Edits to a nanobody designed against the cobalamin biosynthesis protein CbiX

The starting design is a 125-residue nanobody (VHH) that lays its CDR3 loop along a strand of the target, with CDR1 and CDR2 facing a neighbouring helix. The target is the cobalamin biosynthesis protein CbiX from an unclassified Candidatus Riflebacteria. Every structure and every statement about binding here comes from computation rather than experiment.

Target sequence: MTTATYSLLVFHGSARETAGNAATSFADKLRSANCQRDFSICFLRGAEPVLDKAIATVIADGHKKLRLIPLFLLPGSHTSEEIPAIVERFRKENPAVEFEVCECLVHSPQFVDFVADQITRD

Starting binder sequence: QVQLQESGGGLVQAGGSLRLSCAASGRTISTYDAGWFRQAPGKEREFVATISWSGGSTYYTDSVKGRFTISRDNAKNTVYLQMNSLKPDDTAVYYCAAWPAYIVSRNGPKTSGYWGQGTQVTVSS

Co-folded model of the target and the binder:
Amino acid sequence: MTTATYSLLVFHGSARETAGNAATSFADKLRSANCQRDFSICFLRGAEPVLDKAIATVIADGHKKLRLIPLFLLPGSHTSEEIPAIVERFRKENPAVEFEVCECLVHSPQFVDFVADQITRD
Amino acid sequence: QVQLQESGGGLVQAGGSLRLSCAASGRTISTYDAGWFRQAPGKEREFVATISWSGGSTYYTDSVKGRFTISRDNAKNTVYLQMNSLKPDDTAVYYCAAWPAYIVSRNGPKTSGYWGQGTQVTVSS
């Protein structure tokens, strides 16, 4: 039924309430910036929903192509171990679902360009 | 958790107006996105209008644009659908739904969230 890729924006998370509000505000900005596709936000820790719950919800809604977009700057054990382990468990349980896990922001040429622009602008 | 109760449905002549209300109880839905959906006999449920938790973004299915207005009053924990220039094709059971704002969807989720029992809207010609 649903053939479009569904994206999950994966924040690191924080116990601070202001971090959760910032993630929600960013999601609202994406909705307004003519982002035409549905997506969810989720957190590795410190805020709801956690990644496991977010994936389960999206699968239960019938999505078959999931793209996880880590919104952290730097790779670490979360990106090399934690997220892959969660995804592999869901792959085994849901063989008809395709998963793509994007790299962290520092590996994005578009993010590099953004930062370079900030450094050089007046 | 959250219970949603729709009201304001009924029988109306084509060209008339109705205002649907969706009262939430159990907890506030001020951090929830919300929407109105409808199901005509023999058809699948379809999105009608959605509104973001802040009220800053609204979306409508094409057939109701310019005629329907979704709004919310977070102080009253209530979501509204103002339905003007009603047509017989608008006849359906109208459902209210609310879902956490971390599900970002212009047309609303299919099964996630809290759903009301529905209110009948019948538009006679």

Residues are numbered sequentially along each chain, without an antibody numbering scheme. In CDR3, binder Tyr102 and Val104 form backbone-to-backbone hydrogen bonds with target Ile41 and Phe39, respectively, and binder Ser105 hydrogen-bonds to target Asp38. Further along, binder Thr111 and Ser112 hydrogen-bond to target Asp61. On the target helix, Arg31 meets binder Asp33, Tyr59 and Arg106, while Thr24 and Asp28 meet binder Trp53. Each variant is made from the best design so far and compared with it.

After the edits of tyrosine 102 to proline and valine 104 to glycine, the predicted affinity for the target is far lower. Besides pairing with the strand, Tyr102 rests against target Ile41 and Pro49, and Val104 against target Arg31 and Phe39. The variant cannot be placed reliably, so its contacts are unknown. Proline has no backbone amide hydrogen to donate, and glycine gives up a side chain while adding flexibility. Either could undermine strand pairing, but their effects cannot be separated here. Neither edit is kept.

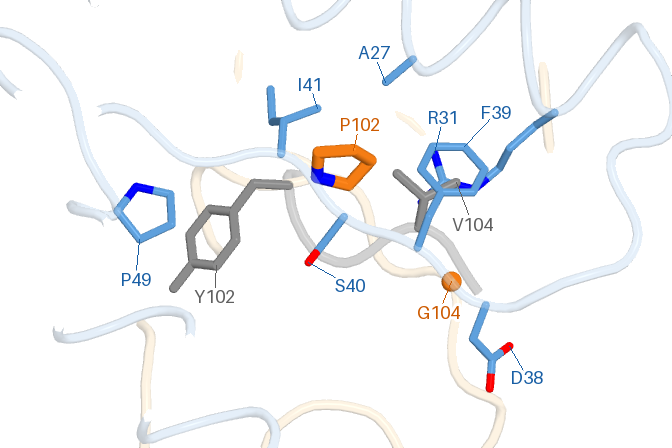
Tyrosine 102 to proline and valine 104 to glycine, with old side chains in gray, new ones in orange and target residues, including Arg31, Phe39, Ile41 and Pro49, in blue. Here and below, any dashes link polar atoms that lie close in one sampled model; the text follows the consensus of the predictions, so the two can differ.

Predicted binding after the edit of tyrosine 32 to phenylalanine is, tentatively, unchanged. This CDR1 position makes no lasting contact with the target with either ring, so the lost hydroxyl probably has little part in the interface. The starting design remains the best so far.

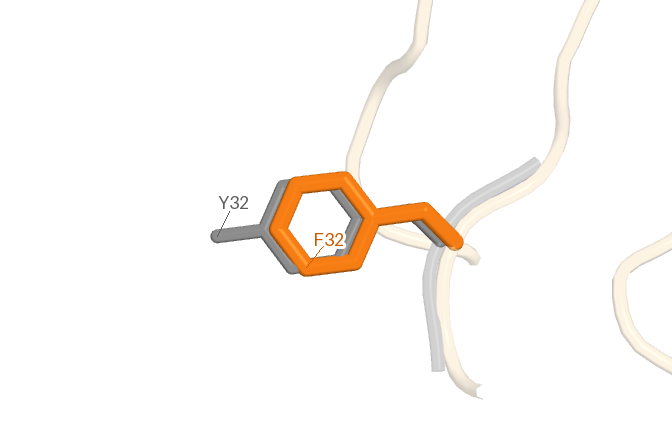
Tyrosine 32 to phenylalanine, with no target residue near enough to be drawn.

With serine 57 changed to aspartate, the modelled affinity of the best design so far is roughly retained. In CDR2, both side chains only graze target Arg31 and Ser32. A carboxylate could in principle pair with the arginine, but no salt bridge appears, and the edit is not carried forward.

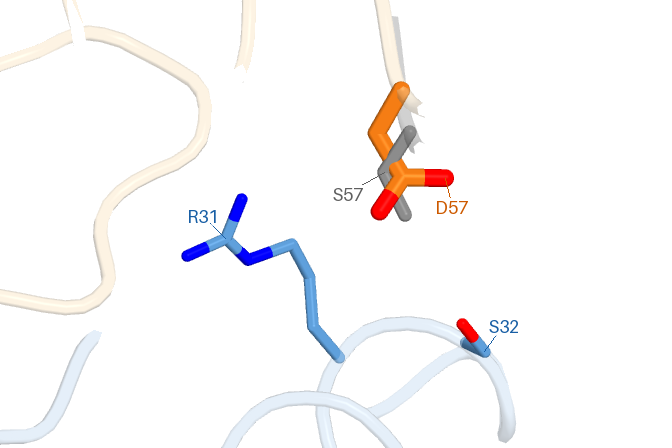
Serine 57 to aspartate, beside target Arg31 and Ser32.

Introduced together, tryptophan 53 to serine and threonine 111 to serine give a predicted affinity that is about conserved. In CDR2, Trp53 lies against target Thr24 and hydrogen-bonds to target Asp28, whereas the small serine finds no consistent partner. In CDR3, Ser111 keeps a side-chain hydrogen bond to target Asp61 but lacks the backbone bond made by threonine. The tryptophan contacts thus seem dispensable, although neither edit is tested alone. Both are set aside.

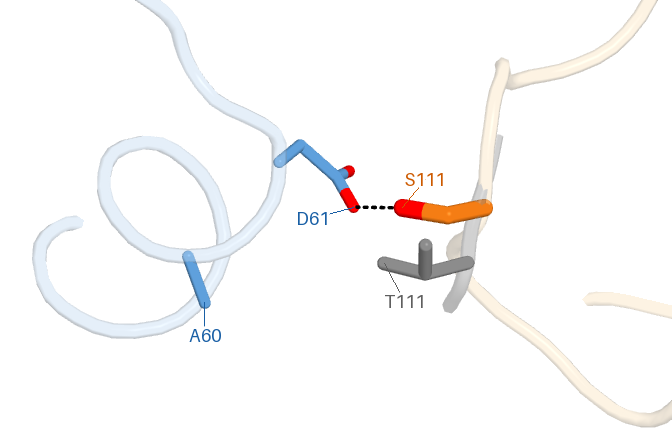
Threonine 111 to serine, beside target Ala60 and Asp61.

The model indicates that alanine 101 to threonine leaves the strength of the interface essentially intact. This CDR3 alanine only brushes target Thr24, and threonine makes no persistent contact, so there appears to be little to lose and nothing gained. Ala101 stays.

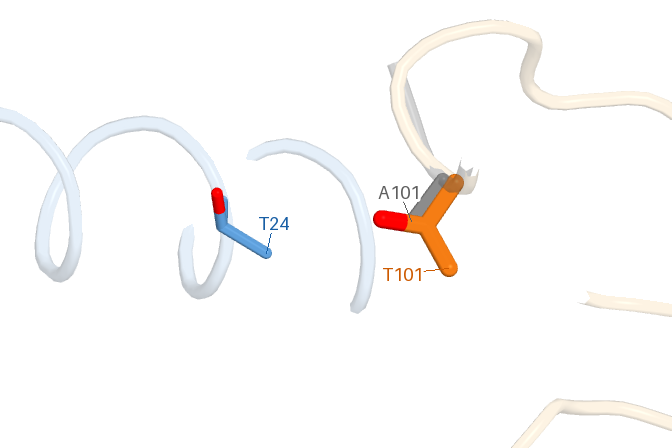
Alanine 101 to threonine, beside target Thr24.

After the edit of serine 52 to alanine, the computed affinity is about the same. The CDR2 residue has only marginal contact with target Arg31 before and after, which suggests that its hydroxyl contributes little. The edit is not adopted.

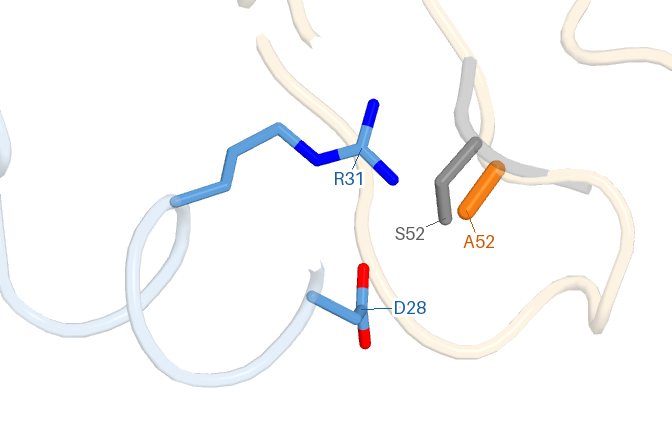
Serine 52 to alanine, beside target Asp28 and Arg31.

Binding after the edits of arginine 106 to valine and proline 109 to tyrosine is tentatively predicted to be greatly reduced. In CDR3, Arg106 hydrogen-bonds to the backbone of target Arg31, and Pro109 lies just within reach of target Asp61. No dependable binding geometry emerges for the variant. The valine side chain cannot donate a hydrogen bond, and removing proline may loosen the loop, but either edit or both could be responsible. The starting design stands.

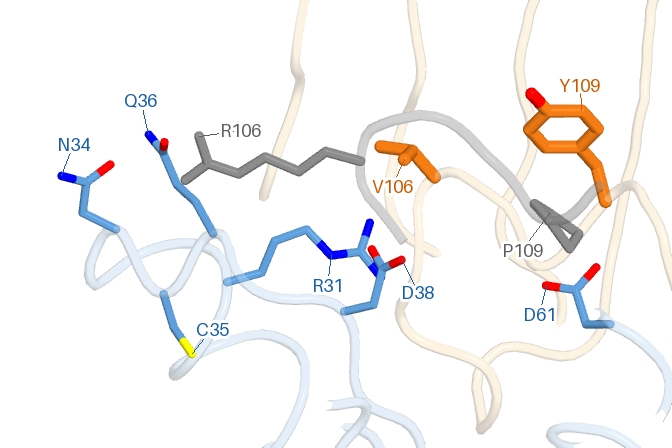
Arginine 106 to valine and proline 109 to tyrosine, with target residues including Arg31, Gln36, Asp38 and Asp61.

With aspartate 33 changed to leucine, predicted affinity is diminished relative to the best design so far. The CDR1 aspartate forms a salt bridge with target Arg31, which leucine hardly reaches. Binder Thr50 and Ser57 pick up hydrogen bonds to that arginine, but binder Arg106 loses its bond to the arginine's backbone, and the backbone of binder Ser112 lets go of target Asp61. The new neutral partners apparently do not make up for the charge pair and the other losses. Asp33 is retained.

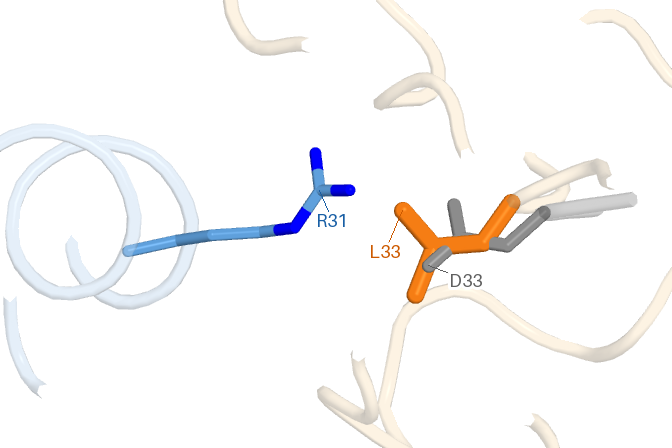
Aspartate 33 to leucine, beside target Arg31.

Introduced into the binder, serine 105 to tyrosine gives a compromised affinity in the model. Tyrosine still leans on target Asp38 but no longer hydrogen-bonds to it. Its backbone and binder Thr50 gain bonds to target Arg31, while binder Arg106 loses its bond there and binder Thr111 and Ser112 lose their backbone bonds to target Asp61. The spread of these changes suggests that the rigid, bulky ring fits only at a cost to the rest of CDR3. The edit is dropped.

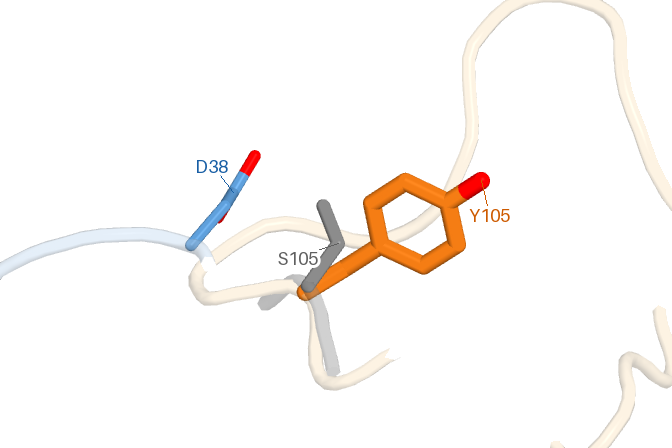
Serine 105 to tyrosine, beside target Asp38.

According to the model, alanine 101 to serine leaves the interface about as strong as before. Serine keeps the faint contact with target Thr24 and also skims target Arg31, without hydrogen-bonding to either. As with threonine, a hydroxyl here seems to find no useful partner, and the starting design is still the best so far.

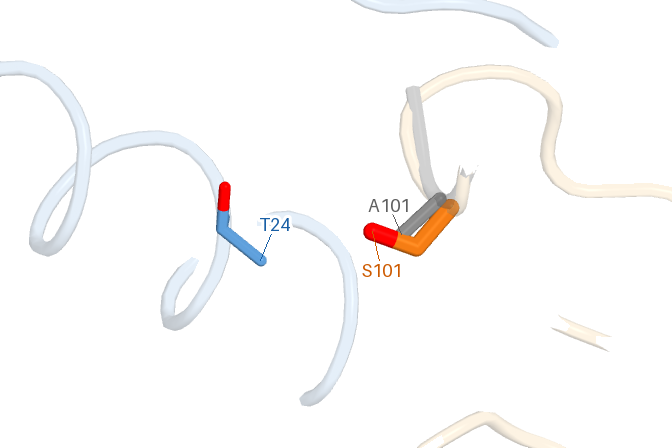
Alanine 101 to serine, beside target Thr24.

After the edit of threonine 50 to isoleucine, the predicted affinity is higher. Thr50 in CDR2 has no stable contact with the target, whereas isoleucine just reaches target Arg31. Elsewhere, binder Ser57 and Asn107 gain hydrogen bonds to target Asp28 and Asp38, respectively, and binder Lys110 settles against target Asp61, although binder Ser112 loses its backbone bond to that residue. A larger nonpolar side chain may suit the aliphatic stem of the arginine, but the direct contact is so light that the benefit could be indirect. Ile50 is carried forward.

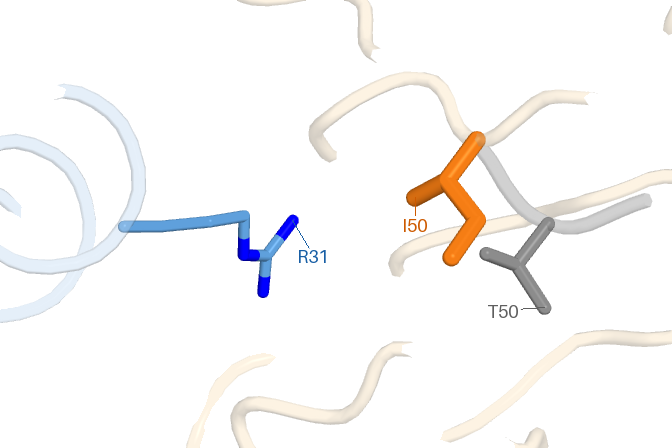
Threonine 50 to isoleucine, beside target Arg31.

Predicted binding after the edit of valine 104 to threonine is, tentatively, much reduced. Threonine has nearly the shape of valine and keeps both the packing against target Arg31 and Phe39 and the backbone pairing with Phe39. Binder Ser105 ceases to pack against target Asp38, and binder Asp33 comes close to the like-charged target Asp28. These modest changes do not readily explain so large a loss. One possibility is that burying a hydroxyl in place of a methyl group is costly. Val104 stays.

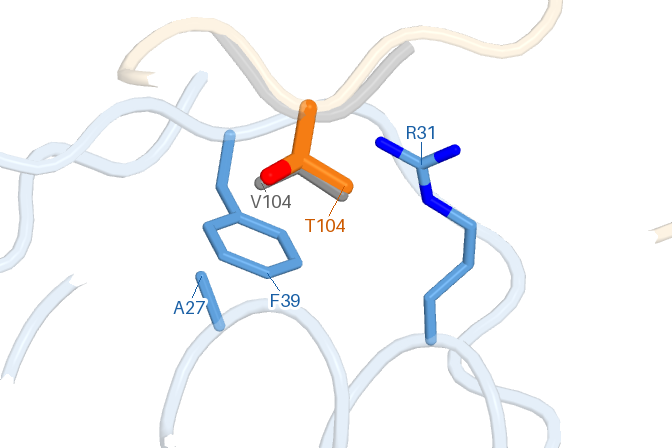
Valine 104 to threonine, among target Ala27, Arg31 and Phe39.

With tyrosine 59 changed to aspartate and tyrosine 102 to glycine, expected affinity is sharply diminished relative to the best design so far. In that design, Tyr59 of CDR2 lies over target Arg31 and Ser32 and hydrogen-bonds to the serine's side chain and backbone, while Tyr102 covers target Ile41 and Pro49. The variant has no trustworthy placement on the target. It lacks both rings and may bring a negative charge near target Asp28, but this variant alone cannot apportion the loss. It is discarded.

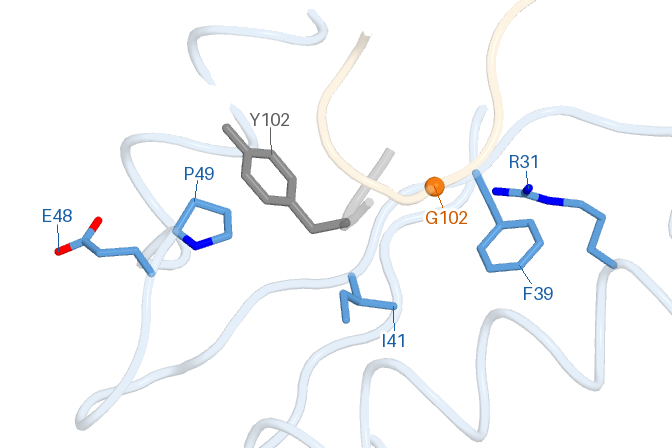
Tyrosine 102 to glycine, with the variant laid onto the earlier design's pose, near target Arg31, Phe39, Ile41, Glu48 and Pro49.

Introduced together, tyrosine 59 to tryptophan and tyrosine 102 to glycine give an improved predicted affinity. Trp59 spreads across target Asp28 and Arg31 and hydrogen-bonds to target Ser32. Gly102 gives up the ring's packing but keeps the backbone pairing with target Ile41. Binder Ile50 now packs against target Arg31, and the backbone of binder Ile103 hydrogen-bonds to it. The gain comes despite binder Ser57 losing its bond to target Asp28, binder Ser105 and Asn107 loosening from target Asp38, and binder Asp33 approaching the negative charge of Asp28.

Because this variant differs from the preceding one only at position 59, tryptophan is strongly favored over aspartate there, plausibly because its broad ring covers the helix surface. Glycine is evidently tolerated at position 102 in this setting, though whether it helps is unknown. Both edits join Ile50 in the best design so far.

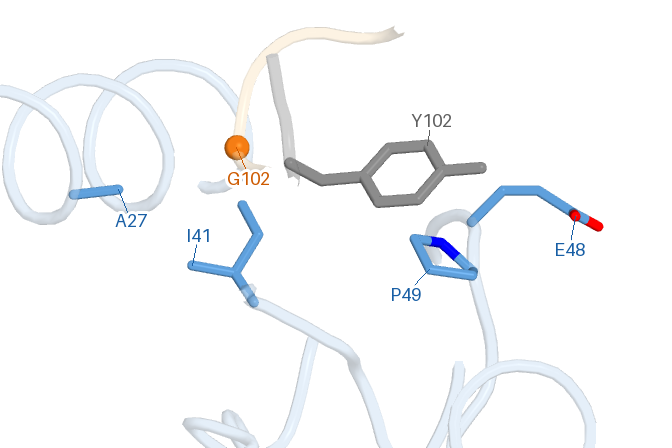
Tyrosine 102 to glycine, near target Ala27, Ile41, Glu48 and Pro49.

The model indicates that serine 105 to glutamine strengthens the interface. At this stage the serine makes only glancing contact with target Asp38. Glutamine packs against both Asp38 and target Tyr6, a strand residue to which it also hydrogen-bonds, and binder Arg106 comes to rest on target Gln36. A flexible side chain with a polar tip seems able to reach further than serine without the disturbance seen with tyrosine, although tyrosine was tried in an earlier design. Gln105 is carried forward.

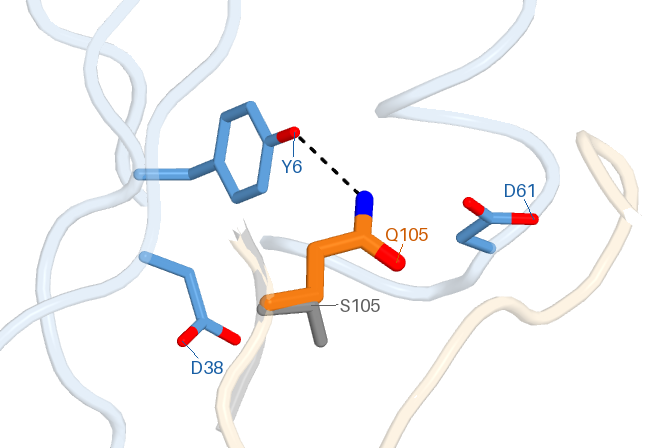
Serine 105 to glutamine, with target Tyr6, Asp38 and Asp61.

After the edit of isoleucine 103 to arginine, the computed affinity is far lower. Ile103 in CDR3 sits against target Ser40, with its backbone hydrogen-bonded to target Arg31. Arginine preserves both contacts and adds a hydrogen bond to target Tyr6, but the binder shifts on the target, and binder Gln105 loses its bond and packing with Tyr6. The long, charged side chain may displace the glutamine from its partner, so that the new bond costs more than it brings. Ile103 is retained.

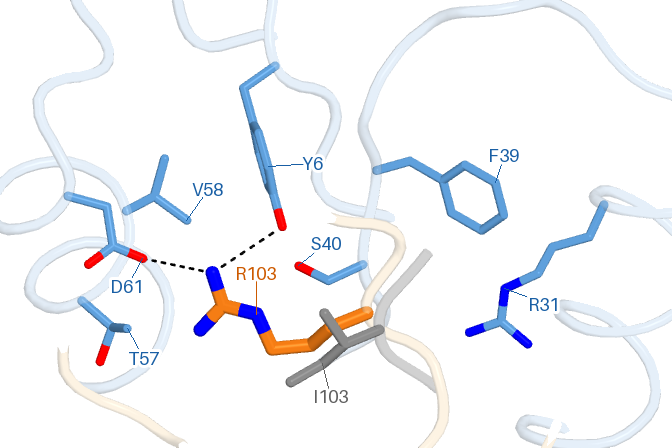
Isoleucine 103 to arginine, with target residues including Tyr6, Arg31, Ser40 and Asp61.

Binding after the edit of valine 104 to leucine is tentatively predicted to be severely reduced. Valine fits against target Arg31 and Phe39, whereas the leucine variant has no reliable bound arrangement from which to read contacts. Leucine is also nonpolar, but it is longer and lacks the beta-branching that favors an extended backbone. Together with the threonine result, this suggests that the site is selective for both shape and polarity. The edit is not kept.

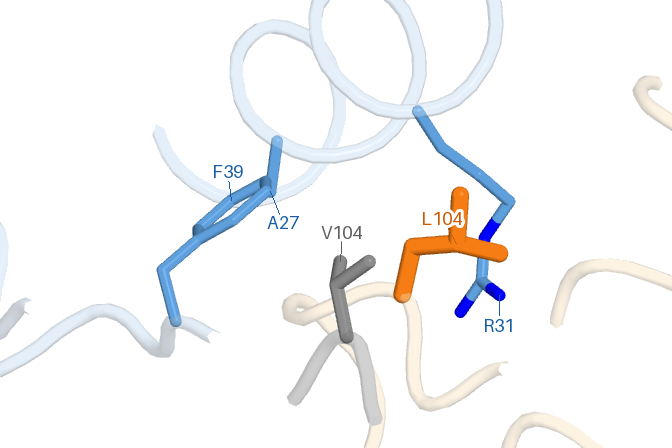
Valine 104 to leucine, with the variant laid onto the earlier design's pose, among target Ala27, Arg31 and Phe39.

The best design overall combines threonine 50 to isoleucine, tyrosine 59 to tryptophan, tyrosine 102 to glycine and serine 105 to glutamine. It is predicted to bind far better than the starting design, and its interface is modelled with confidence.

Final binder sequence: QVQLQESGGGLVQAGGSLRLSCAASGRTISTYDAGWFRQAPGKEREFVAIISWSGGSTWYTDSVKGRFTISRDNAKNTVYLQMNSLKPDDTAVYYCAAWPAGIVQRNGPKTSGYWGQGTQVTVSS

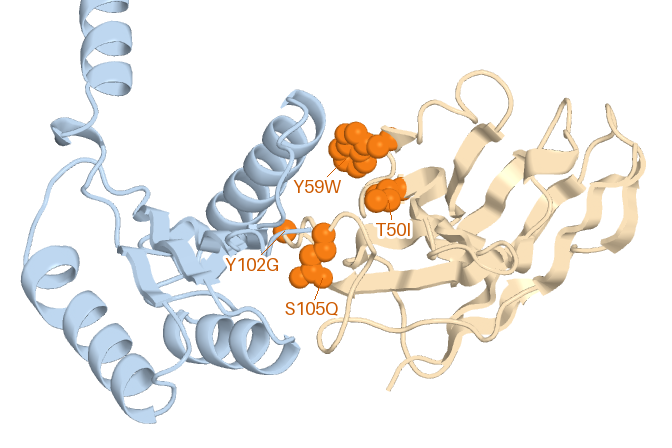
The whole final complex, with the target in pale blue, the binder in pale orange and the side chains that differ from the start as orange spheres.

Against this target, the predictions favor a CDR3 that pairs its backbone with target Phe39 and Ile41 through binder positions 104 and 102. Position 104 appears to need a compact, nonpolar side chain, with valine the best of those tried, while position 102 can do without its ring, at least alongside Trp59. Isoleucine is preferred to arginine at 103, and a flexible, polar glutamine at 105 extends the interface to target Tyr6. Around target Arg31, the favored binder residues are an acidic Asp33, a nonpolar Ile50 and a large aromatic Trp59. The case for Asp33 rests on the starting design, since in the final complex it lacks its salt bridge and lies near target Asp28. Binder Arg106 completes the interface by contacting target Gln36 and forming a salt bridge with target Asp38, and binder Lys110 and Thr111 hydrogen-bond to target Asp61, though none of these is tested alone.

The predictions disfavor threonine or leucine at binder position 104, arginine at 103, tyrosine at 105, leucine at 33 and aspartate at 59, as well as Pro102 combined with Gly104 and Val106 combined with Tyr109. The edits tried at positions 32, 52, 57 and 101, and the paired serines at 53 and 111, make little predicted difference.